# Replacements in a nanobody against a YmaF family protein

A phenylalanine sits just short of the target's C terminus, its greasy ring set in a loop rich in arginines. That loop, with neighbouring loops and short strands, forms the site considered here. The target is a YmaF family protein from Bacillota, possibly a single domain of it, and the binder is a nanobody (VHH). All structures and binding effects below are computed, and none is measured.

Target: MEEIIMGKKYCEEKCQNPYYHVHSYAIYTQVDDCHRHIIRGVTSPAPDTPGHKHDFEGTTSCNEGHTHCYHGCTEKPKYMCNGHIHDFCGKTSCDEGHKHRYQGTTDRDRRSFCR

Starting binder: QVQLVESGGGLVQPGGSLRLSCAASGSISRISPRGWYRQAPGKQRELVAHIWGGVLKEYADSVKGRFTISRDNAKNTVYLQMNSLKPEDTAVYYCNEGIVIWDFDTDELVLENASWGQGTQVTVSS

This is the structural model for those sequences.
């Protein structure tokens, strides 16, 4: 009896916490103009609700003497045993006469307020 | 480069209210943390409130229940509504825009303050 009660209590506490979270990401762009850049950052926070997405933005690494800006919104969450991830893709700004395509997946959700 | 301009400060009696505004110009992030800090004479600059992603709000204990931070992304403006003002709220109020970095070595989020406004004076006295 207590084991069943404790099990349900544990699940309820898990579902309530954490309410807000972020994801880190670090990927390479596709090669264009014989080089590529790193896209690294942290997404906006979002609550862990069905179908939630995160905004992301930043500036690429400096390669070949320039950078690119990027921004976008992730796809819906893909849940796994101990958290979830989001796919994302897009194109950078046009700088030095070219753009870079990128696609990747965030790291698992990370919470600074609860653990 | 982002430029931040505070307005709305002034002289007010205890118990009064003021609304500070922080307008941003240039290329502004919709997702970066924005915040308000204050510095009283002879004291260190301290966090008053910040907002991240339009939904996460944090307040200093000394202002909880009295101050409200909000964000209008269409106007690139962050507001601080200050109610029930006390003499100890007297300070120069600065807005800022931060950068959130994931420290892979410590596996922690680190907030760094990247841009500051010039400040607006708030004085609460009878």
């Amino acid at each position: 009896m207590e084991e069943i009660i404790m099990g349900k209590k544990y699940c309820e506490e898990k579902c309530q916490n954490p309410y807000y979270h972020v994801h880190s990401y670090a990927i390479y762009t596709q090669v264009d103009d014989c080089h590529r850049h790193i896209i690294r950052g942290v997404t906006s926070p979002a609550p862990d609700t069905p179908g939630h997405k995160h905004d992301f933005e930043g500036t690429t690494s400096c390669n070949e003497g320039h950078t690119h800006c990027y921004h976008g919104c992730t796809e819906k969450p893909k849940y796994m045993c101990n958290g979830h991830i989001h796919d994302f893709c897009g194109k950078t700004s046009c700088d030095e006469g070219h753009k870079h395509r990128y696609q990747g997946t965030t790291d698992r959700d990370r919470r600074s307020f609860c653990r | 480069q982002v430029q931040l301009v505070e307005s709305g400060g002034g002289l007010v009696q205890p118990g009064g209210s003021l609304r500070l505004s922080c307008a941003a110009s240039g290329s502004i992030s919709r997702i970066s943390p924005r915040g308000w800090y204050r510095q009283a004479p002879g004291k260190q600059r301290e966090l008053v409130a910040h907002i991240w992603g339009g939904v996460l709000k944090e307040y200093a204990d000394s202002v909880k229940g009295r101050f409200t931070i909000s964000r209008d992304n269409a106007k690139n403006t962050v507001y601080l509504q200050m109610n029930s003002l006390k003499p100890e709220d007297t300070a120069v109020y600065y807005c800022n825009e931060g950068i959130v970095i994931w420290d892979f070595d410590t596996d922690e989020l680190v907030l760094e303050n990247a841009s500051w406004g010039q400040g607006t004076q708030v004085t609460v006295s009878s």

Numbering runs sequentially along each chain rather than following an antibody scheme. Every replacement is in one of the binder's three variable loops, CDR1 to CDR3. Each variant is built on the incumbent, the best design so far, and compared with it. The first incumbent is the starting binder, which has no reliably predicted position on the target.

## W102R and L109Y

Under W102R and L109Y, interaction with the target is predicted to be disfavoured. In CDR3, a tryptophan becomes a cation and a leucine becomes a larger aromatic. Neither design docks convincingly, so contacts cannot explain the decline. The starting binder stays.

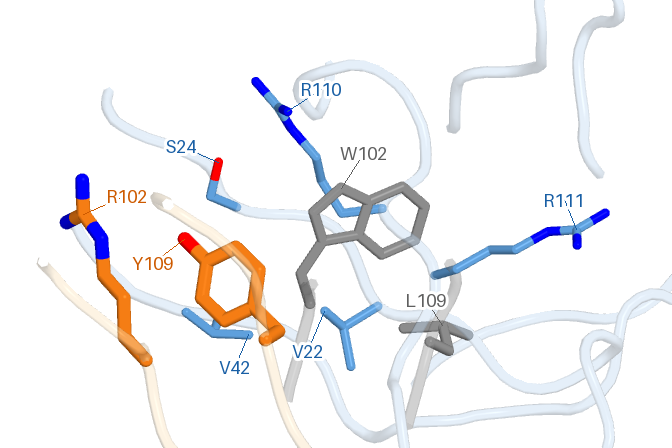
L109Y and W102R near target V22, V42 and R110, with the old binder laid onto the new pose, old side chains gray, new ones orange and target residues blue. In every panel, a dashed line is a polar contact in that particular model; the discussion ignores those that don't recur across predictions.

## S29D and F104W

In simulations of the complex, the S29D, F104W variant is predicted to bind less favourably than the incumbent. CDR1 gains a negative charge and CDR3 a bulkier ring. The binder's placement remains uncertain, and the cost cannot be assigned to either replacement.

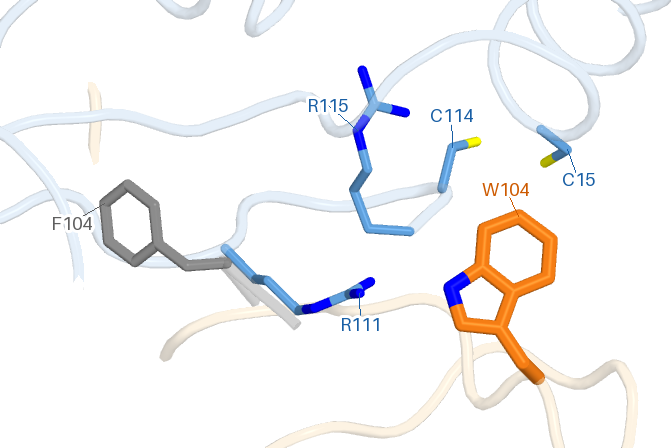
F104W near target R111, C114 and R115, with the old binder laid onto the new pose.

## V100I and D107R

Relative to the incumbent, V100I with D107R is predicted to bind worse. One replacement adds a carbon to a hydrophobic CDR3 side chain, and the other reverses a charge in that loop. Extra positive charge may suit an arginine-rich site poorly, but there is no dependable pose to check this against.

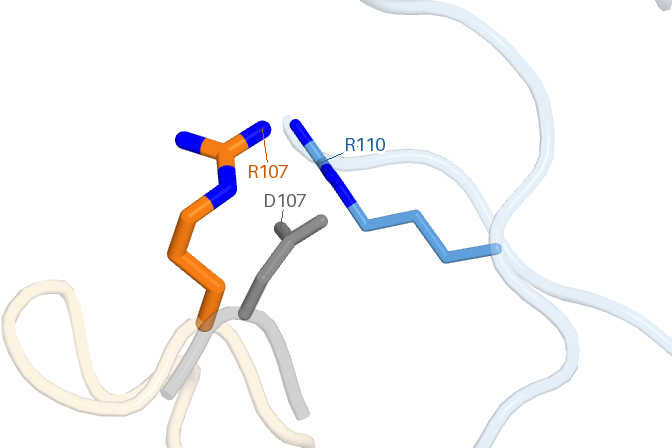
D107R near target R110, with the old binder laid onto the new pose.

## I31K, W52D and F104Y

The set I31K, W52D and F104Y underperforms the incumbent in the predictions. Hydrophobic side chains in CDR1 and CDR2 become charged, while a CDR3 ring gains a hydroxyl. Charges are costly to bury, which could matter here, though the complex is too uncertain to show it.

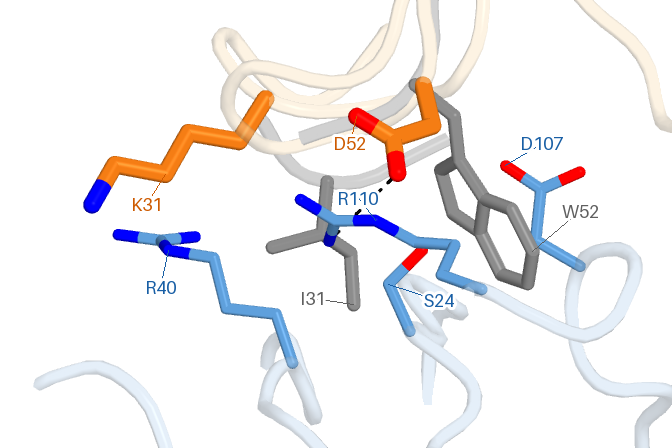
W52D and I31K with target S24, R40, D107 and R110, the old binder laid onto the new pose.

## S29Y and F104Q

Following S29Y and F104Q, the modelled complex is about as stable as before. A pose does emerge: Y29 in CDR1 rests against target E57 and G58 and hydrogen-bonds to target T59, using tyrosine's ability to both pack and bond. Q104 in CDR3 makes no consistent contact. These contacts bring no clear advantage, and the starting binder remains the incumbent.

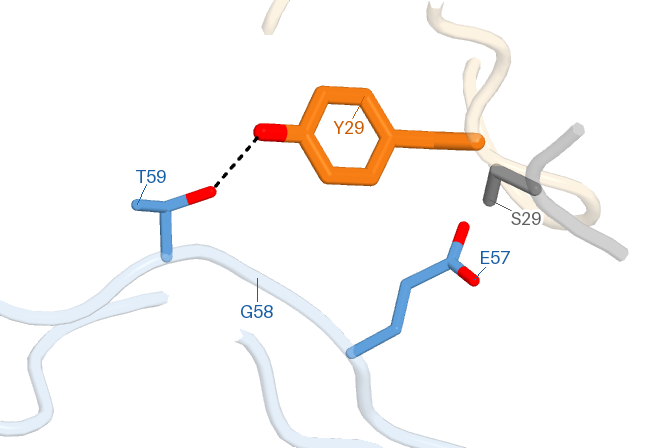
S29Y beside target E57, G58 and T59.

## S29D, L56I and D107N

With S29D, L56I and D107N, the predicted interaction is disfavoured. CDR1 gains a carboxylate, CDR3 loses one, and a CDR2 side chain branches closer to the backbone. No trustworthy pose results. Both variants carrying S29D fall behind, but neither isolates it.

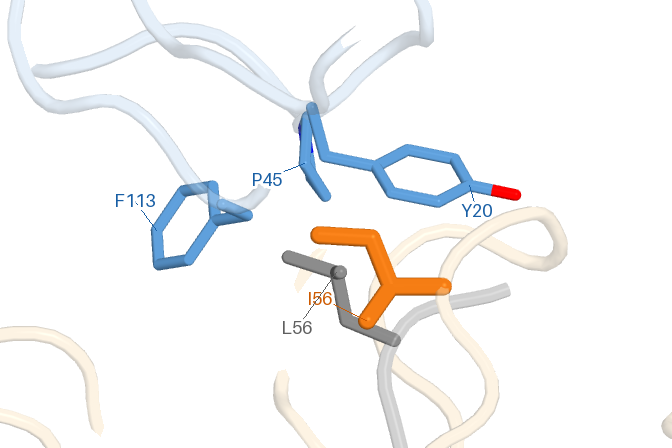
L56I near target Y20, P45 and F113.

## S29P

In simulations, the S29P variant is predicted to bind less favourably than the incumbent. Proline removes a hydroxyl and a backbone hydrogen-bond donor from CDR1 and restricts the loop's shape. The cost belongs to this single replacement, although without a settled pose its cause is unknown.

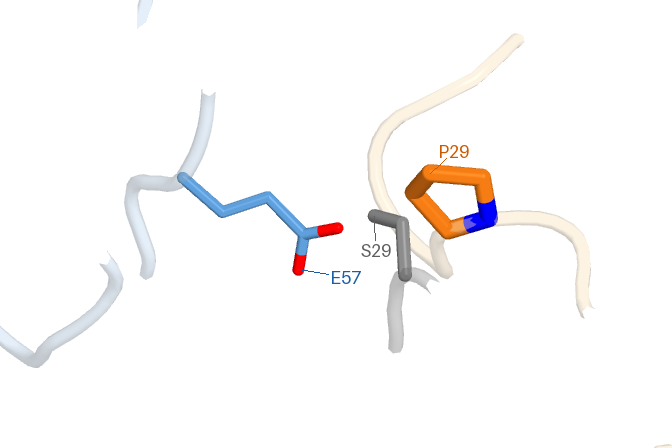
S29P near target E57.

## R30I

Relative to the incumbent, R30I is expected to bind worse. A long, positive CDR1 side chain becomes short and hydrophobic. The arginine may offer a useful charge near an acidic target residue, but neither design is placed well enough to confirm that.

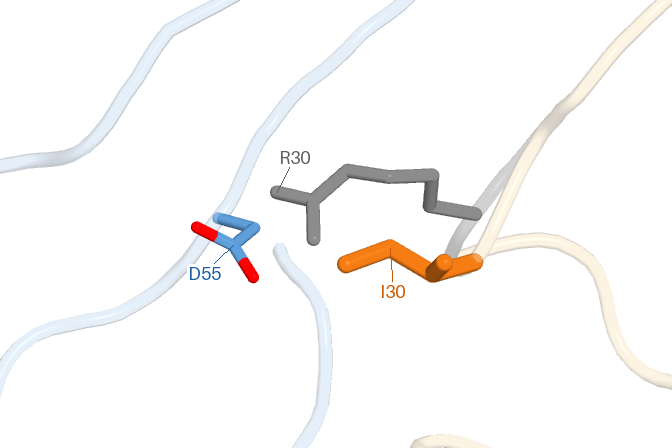
R30I near target D55.

## W102L

W102L outperforms the starting binder in the predictions and becomes the incumbent. The binder now has a credible pose, with L102 in CDR3 packed against target R110. Arginine has a hydrocarbon stem as well as a charged tip, so it can partner a greasy side chain. Leucine plausibly fits here more easily than bulky tryptophan.

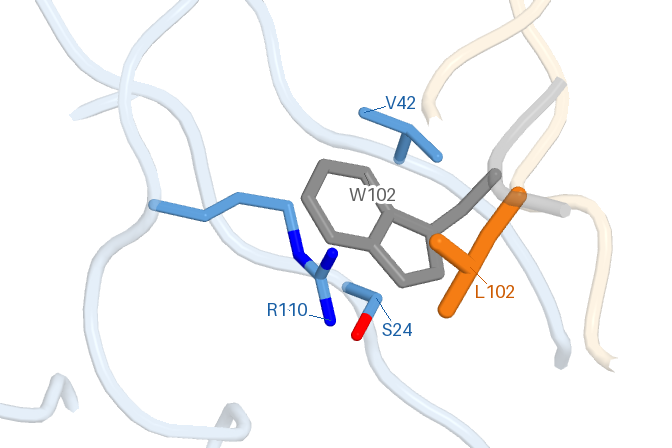
W102L near target S24, V42 and R110, with the old binder laid onto the new pose.

## G54P and F104Y

Following G54P and F104Y, the complex is predicted to be more stable, and both are carried forward. Position 54 in CDR2 has no lasting contact before or after. Y104 in CDR3 lies against target R40, as F104 does, and binder L102 now also reaches target S24. Proline may stiffen CDR2, and tyrosine's ring suits an arginine, but their contributions cannot be separated.

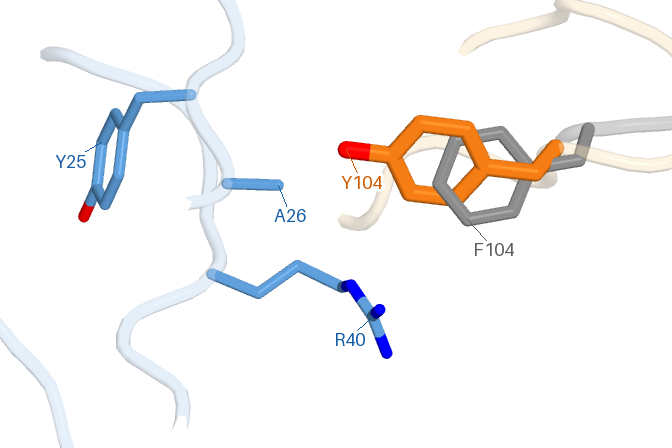
F104Y beside target Y25, A26 and R40.

## Y104V and L109D

Under Y104V and L109D, the predicted interaction is strongly disfavoured. In the incumbent's CDR3, Y104 covers target R40, while L109 nestles among target V22, V42, R110, S112 and F113. The variant has no reliable pose. Valine lacks the ring, and aspartate puts a charge into a largely greasy pocket, so either could be responsible.

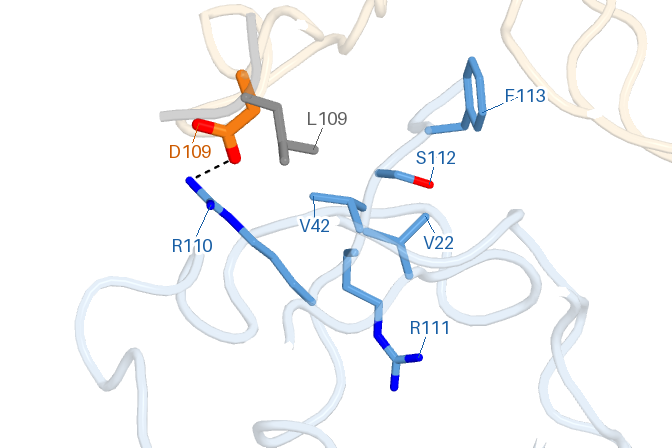
L109D among target V22, V42, R110, S112 and F113.

## L109Y and L111M

In simulations, the L109Y, L111M variant is predicted to bind far less favourably than the incumbent. Beforehand, L109 fills its pocket and nearby L111 leans on target F113. Afterwards, the binder cannot be placed with confidence. Tyrosine may be too large for the pocket, though the more flexible methionine could also contribute.

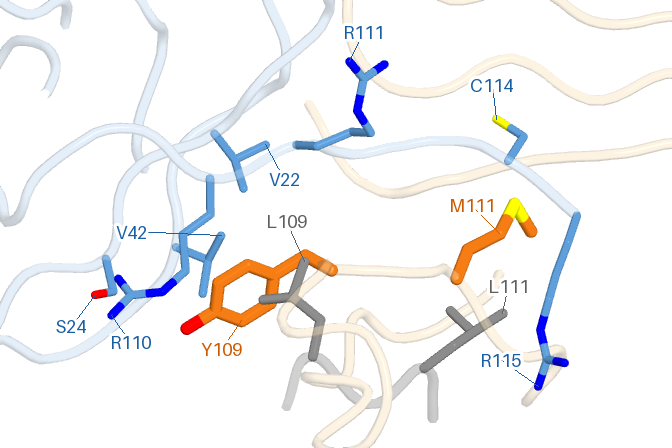
L109Y and L111M near target V22, V42, R110 and R111.

## I31D and V100N

Relative to the incumbent, I31D with V100N is predicted to bind much worse. I31 in CDR1 packs against target S44, D55, F56 and E57, and V100 in CDR3 against target V42 and F113. With both made polar, no clear pose survives. D31 would face two acidic residues and N100 a hydrophobic surface, so both are plausible liabilities.

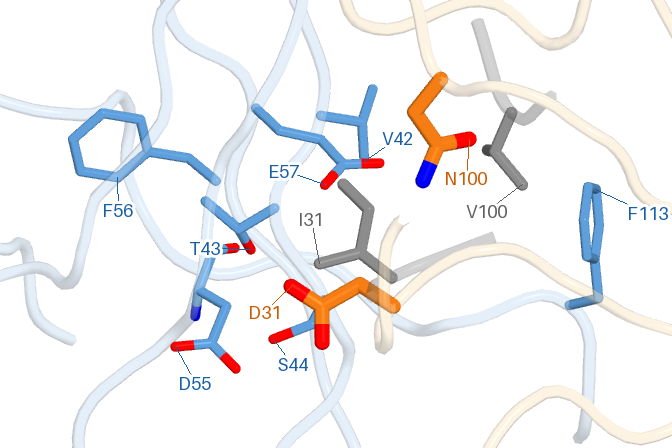
I31D and V100N near target V42, D55, F56, E57 and F113, with the variant laid onto the earlier design's pose.

## Y104F and L109F

The pair Y104F and L109F falls far below the incumbent in the predictions. The pose that holds Y104 on target R40 and L109 in its pocket is no longer dependable. Because F104 packs on R40 in an earlier incumbent, L109F is the likelier cause. The pocket seems to select for shape as well as hydrophobicity.

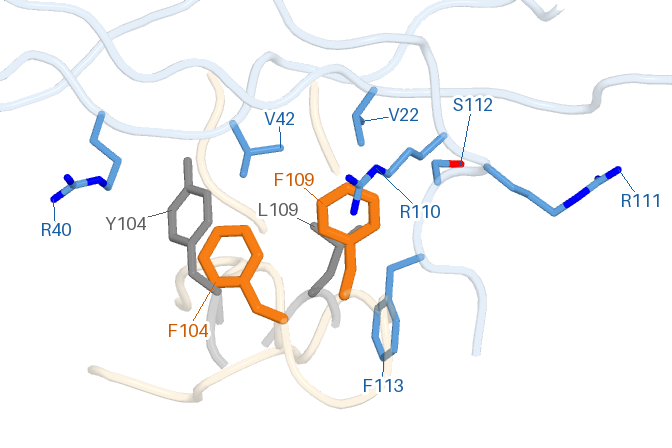
L109F and Y104F near target V22, R40, V42, R110 and F113.

## E58K and T106R

Following E58K and T106R, the modelled complex is more stable, and this variant becomes the incumbent. Neither original side chain has a persistent contact. K58 in CDR2 only grazes target R115, and R106 in CDR3 still holds nothing steadily. The binder becomes more positive, but the contacts do not explain the gain.

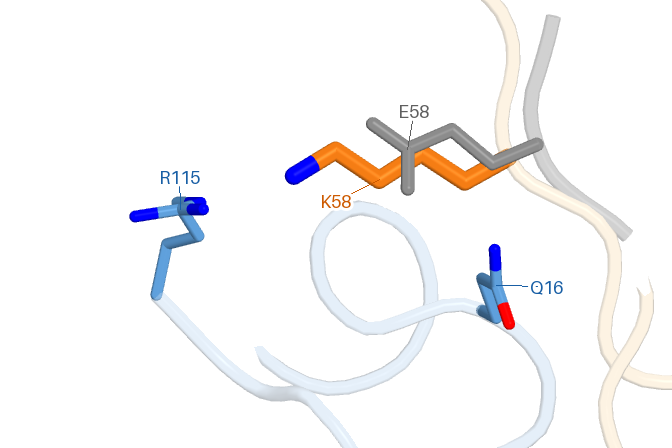
E58K near target Q16 and R115.

## P33I, L56E and I99R

Under P33I, L56E and I99R, the predicted interaction is favoured, and all three are kept. I33 in CDR1 packs on target F113, where proline has no steady contact. E56 in CDR2 preserves leucine's packing on target Y20 and P45 and adds a hydrogen bond to target S112, as a carbon stem with a polar tip can. Position 99 in CDR3 stays without a regular partner.

Elsewhere, binder R30 trades a backbone hydrogen bond to target E57 for a salt bridge with target D55. Binder H50 reaches target F113, and binder W52 gains contact with target V42 as V100 loses it. The improvement belongs to the set as a whole.

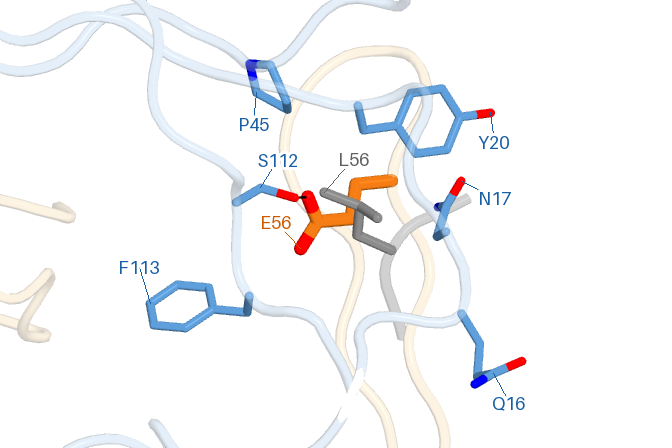
L56E beside target Y20, P45, S112 and F113.

## P54N and Y104F

In simulations, the P54N, Y104F variant is predicted to bind less favourably than the incumbent. P54 in CDR2 just brushes target P45, whereas N54 makes no stable contact. F104 still packs on target R40. Losing proline's rigidity or tyrosine's hydroxyl may matter, but the small change in contacts does not tell us which.

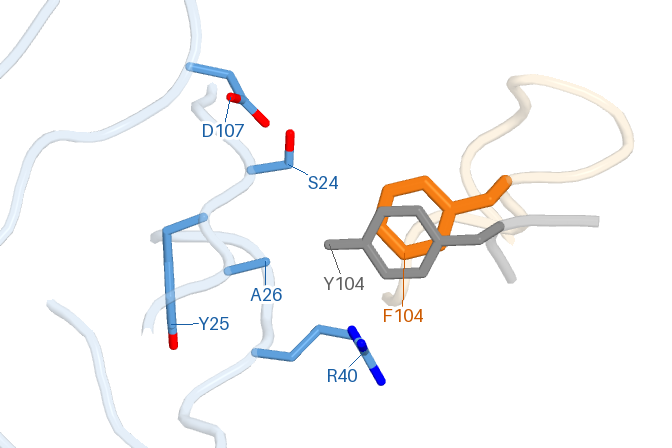
Y104F near target S24, Y25, A26, R40 and D107.

## I31V and L109D

Relative to the incumbent, I31V with L109D is predicted to bind far worse. V31 keeps isoleucine's CDR1 contacts. D109 gives up leucine's pocket packing for a salt bridge with target R110 and a backbone-to-backbone hydrogen bond with target M6.

The pose shifts. Binder E56 gains packing on target S112 and F113, and binder R99 on target G58, but binder H50 and V100 lose target F113 and binder L102 loses target R110. L109D is the likelier cause, suggesting that new polar bonds do not make up for lost hydrophobic packing.

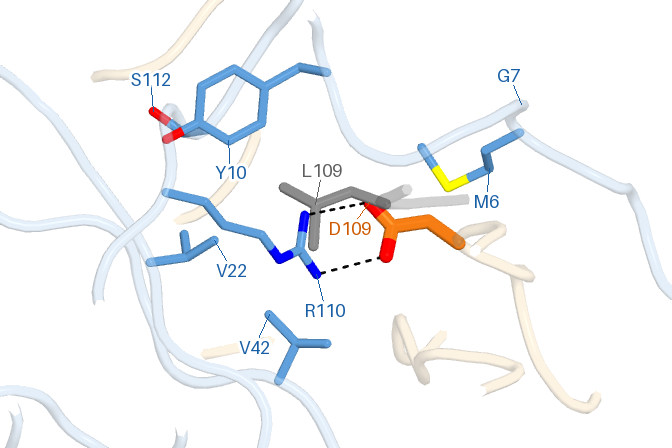
L109D with target M6, V22, V42, R110 and S112.

## The resulting design

The best design overall carries P33I, G54P, L56E, E58K, I99R, W102L, F104Y and T106R. It is predicted to bind far better than the start, with moderate confidence in its interface.

Final binder: QVQLVESGGGLVQPGGSLRLSCAASGSISRISIRGWYRQAPGKQRELVAHIWGPVEKKYADSVKGRFTISRDNAKNTVYLQMNSLKPEDTAVYYCNEGRVILDYDRDELVLENASWGQGTQVTVSS

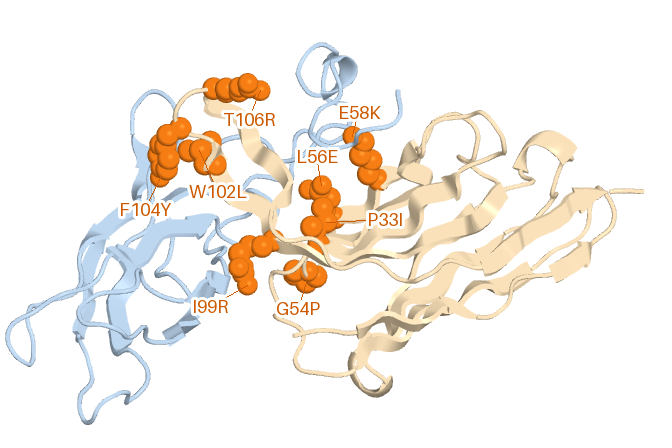
The whole final complex, with the target pale blue, the binder pale orange and side chains that differ from the start as orange spheres.

## What this target wants from a binder

The predictions favour a close hydrophobic fit around target F113, V22 and V42. Binder L109 and W52 touch all three, while I33, H50, V100 and K58 also pack on F113. Position 109 appears to need leucine's size and shape: every variant with aspartate, tyrosine or phenylalanine there fares worse, though each carries a second replacement.

Around this centre, the models favour leucine at binder 102 against target S24 and R110, and an aromatic at 104, tyrosine in the best design, against target R40. Binder I31 supplies a branched hydrophobe beside target F56, and V55 and E56 cover target Y20 and P45. Polar links complete the modelled interface, joining binder S29 to target E57, R30 to target D55, E56 to target S112, and D107 to target R110.

The predictions argue against proline at binder 29, isoleucine at 30 and tryptophan at 102. Less directly, they discourage charged or polar side chains at 31, 52 and 100, and giving up the packing at 109 for a salt bridge.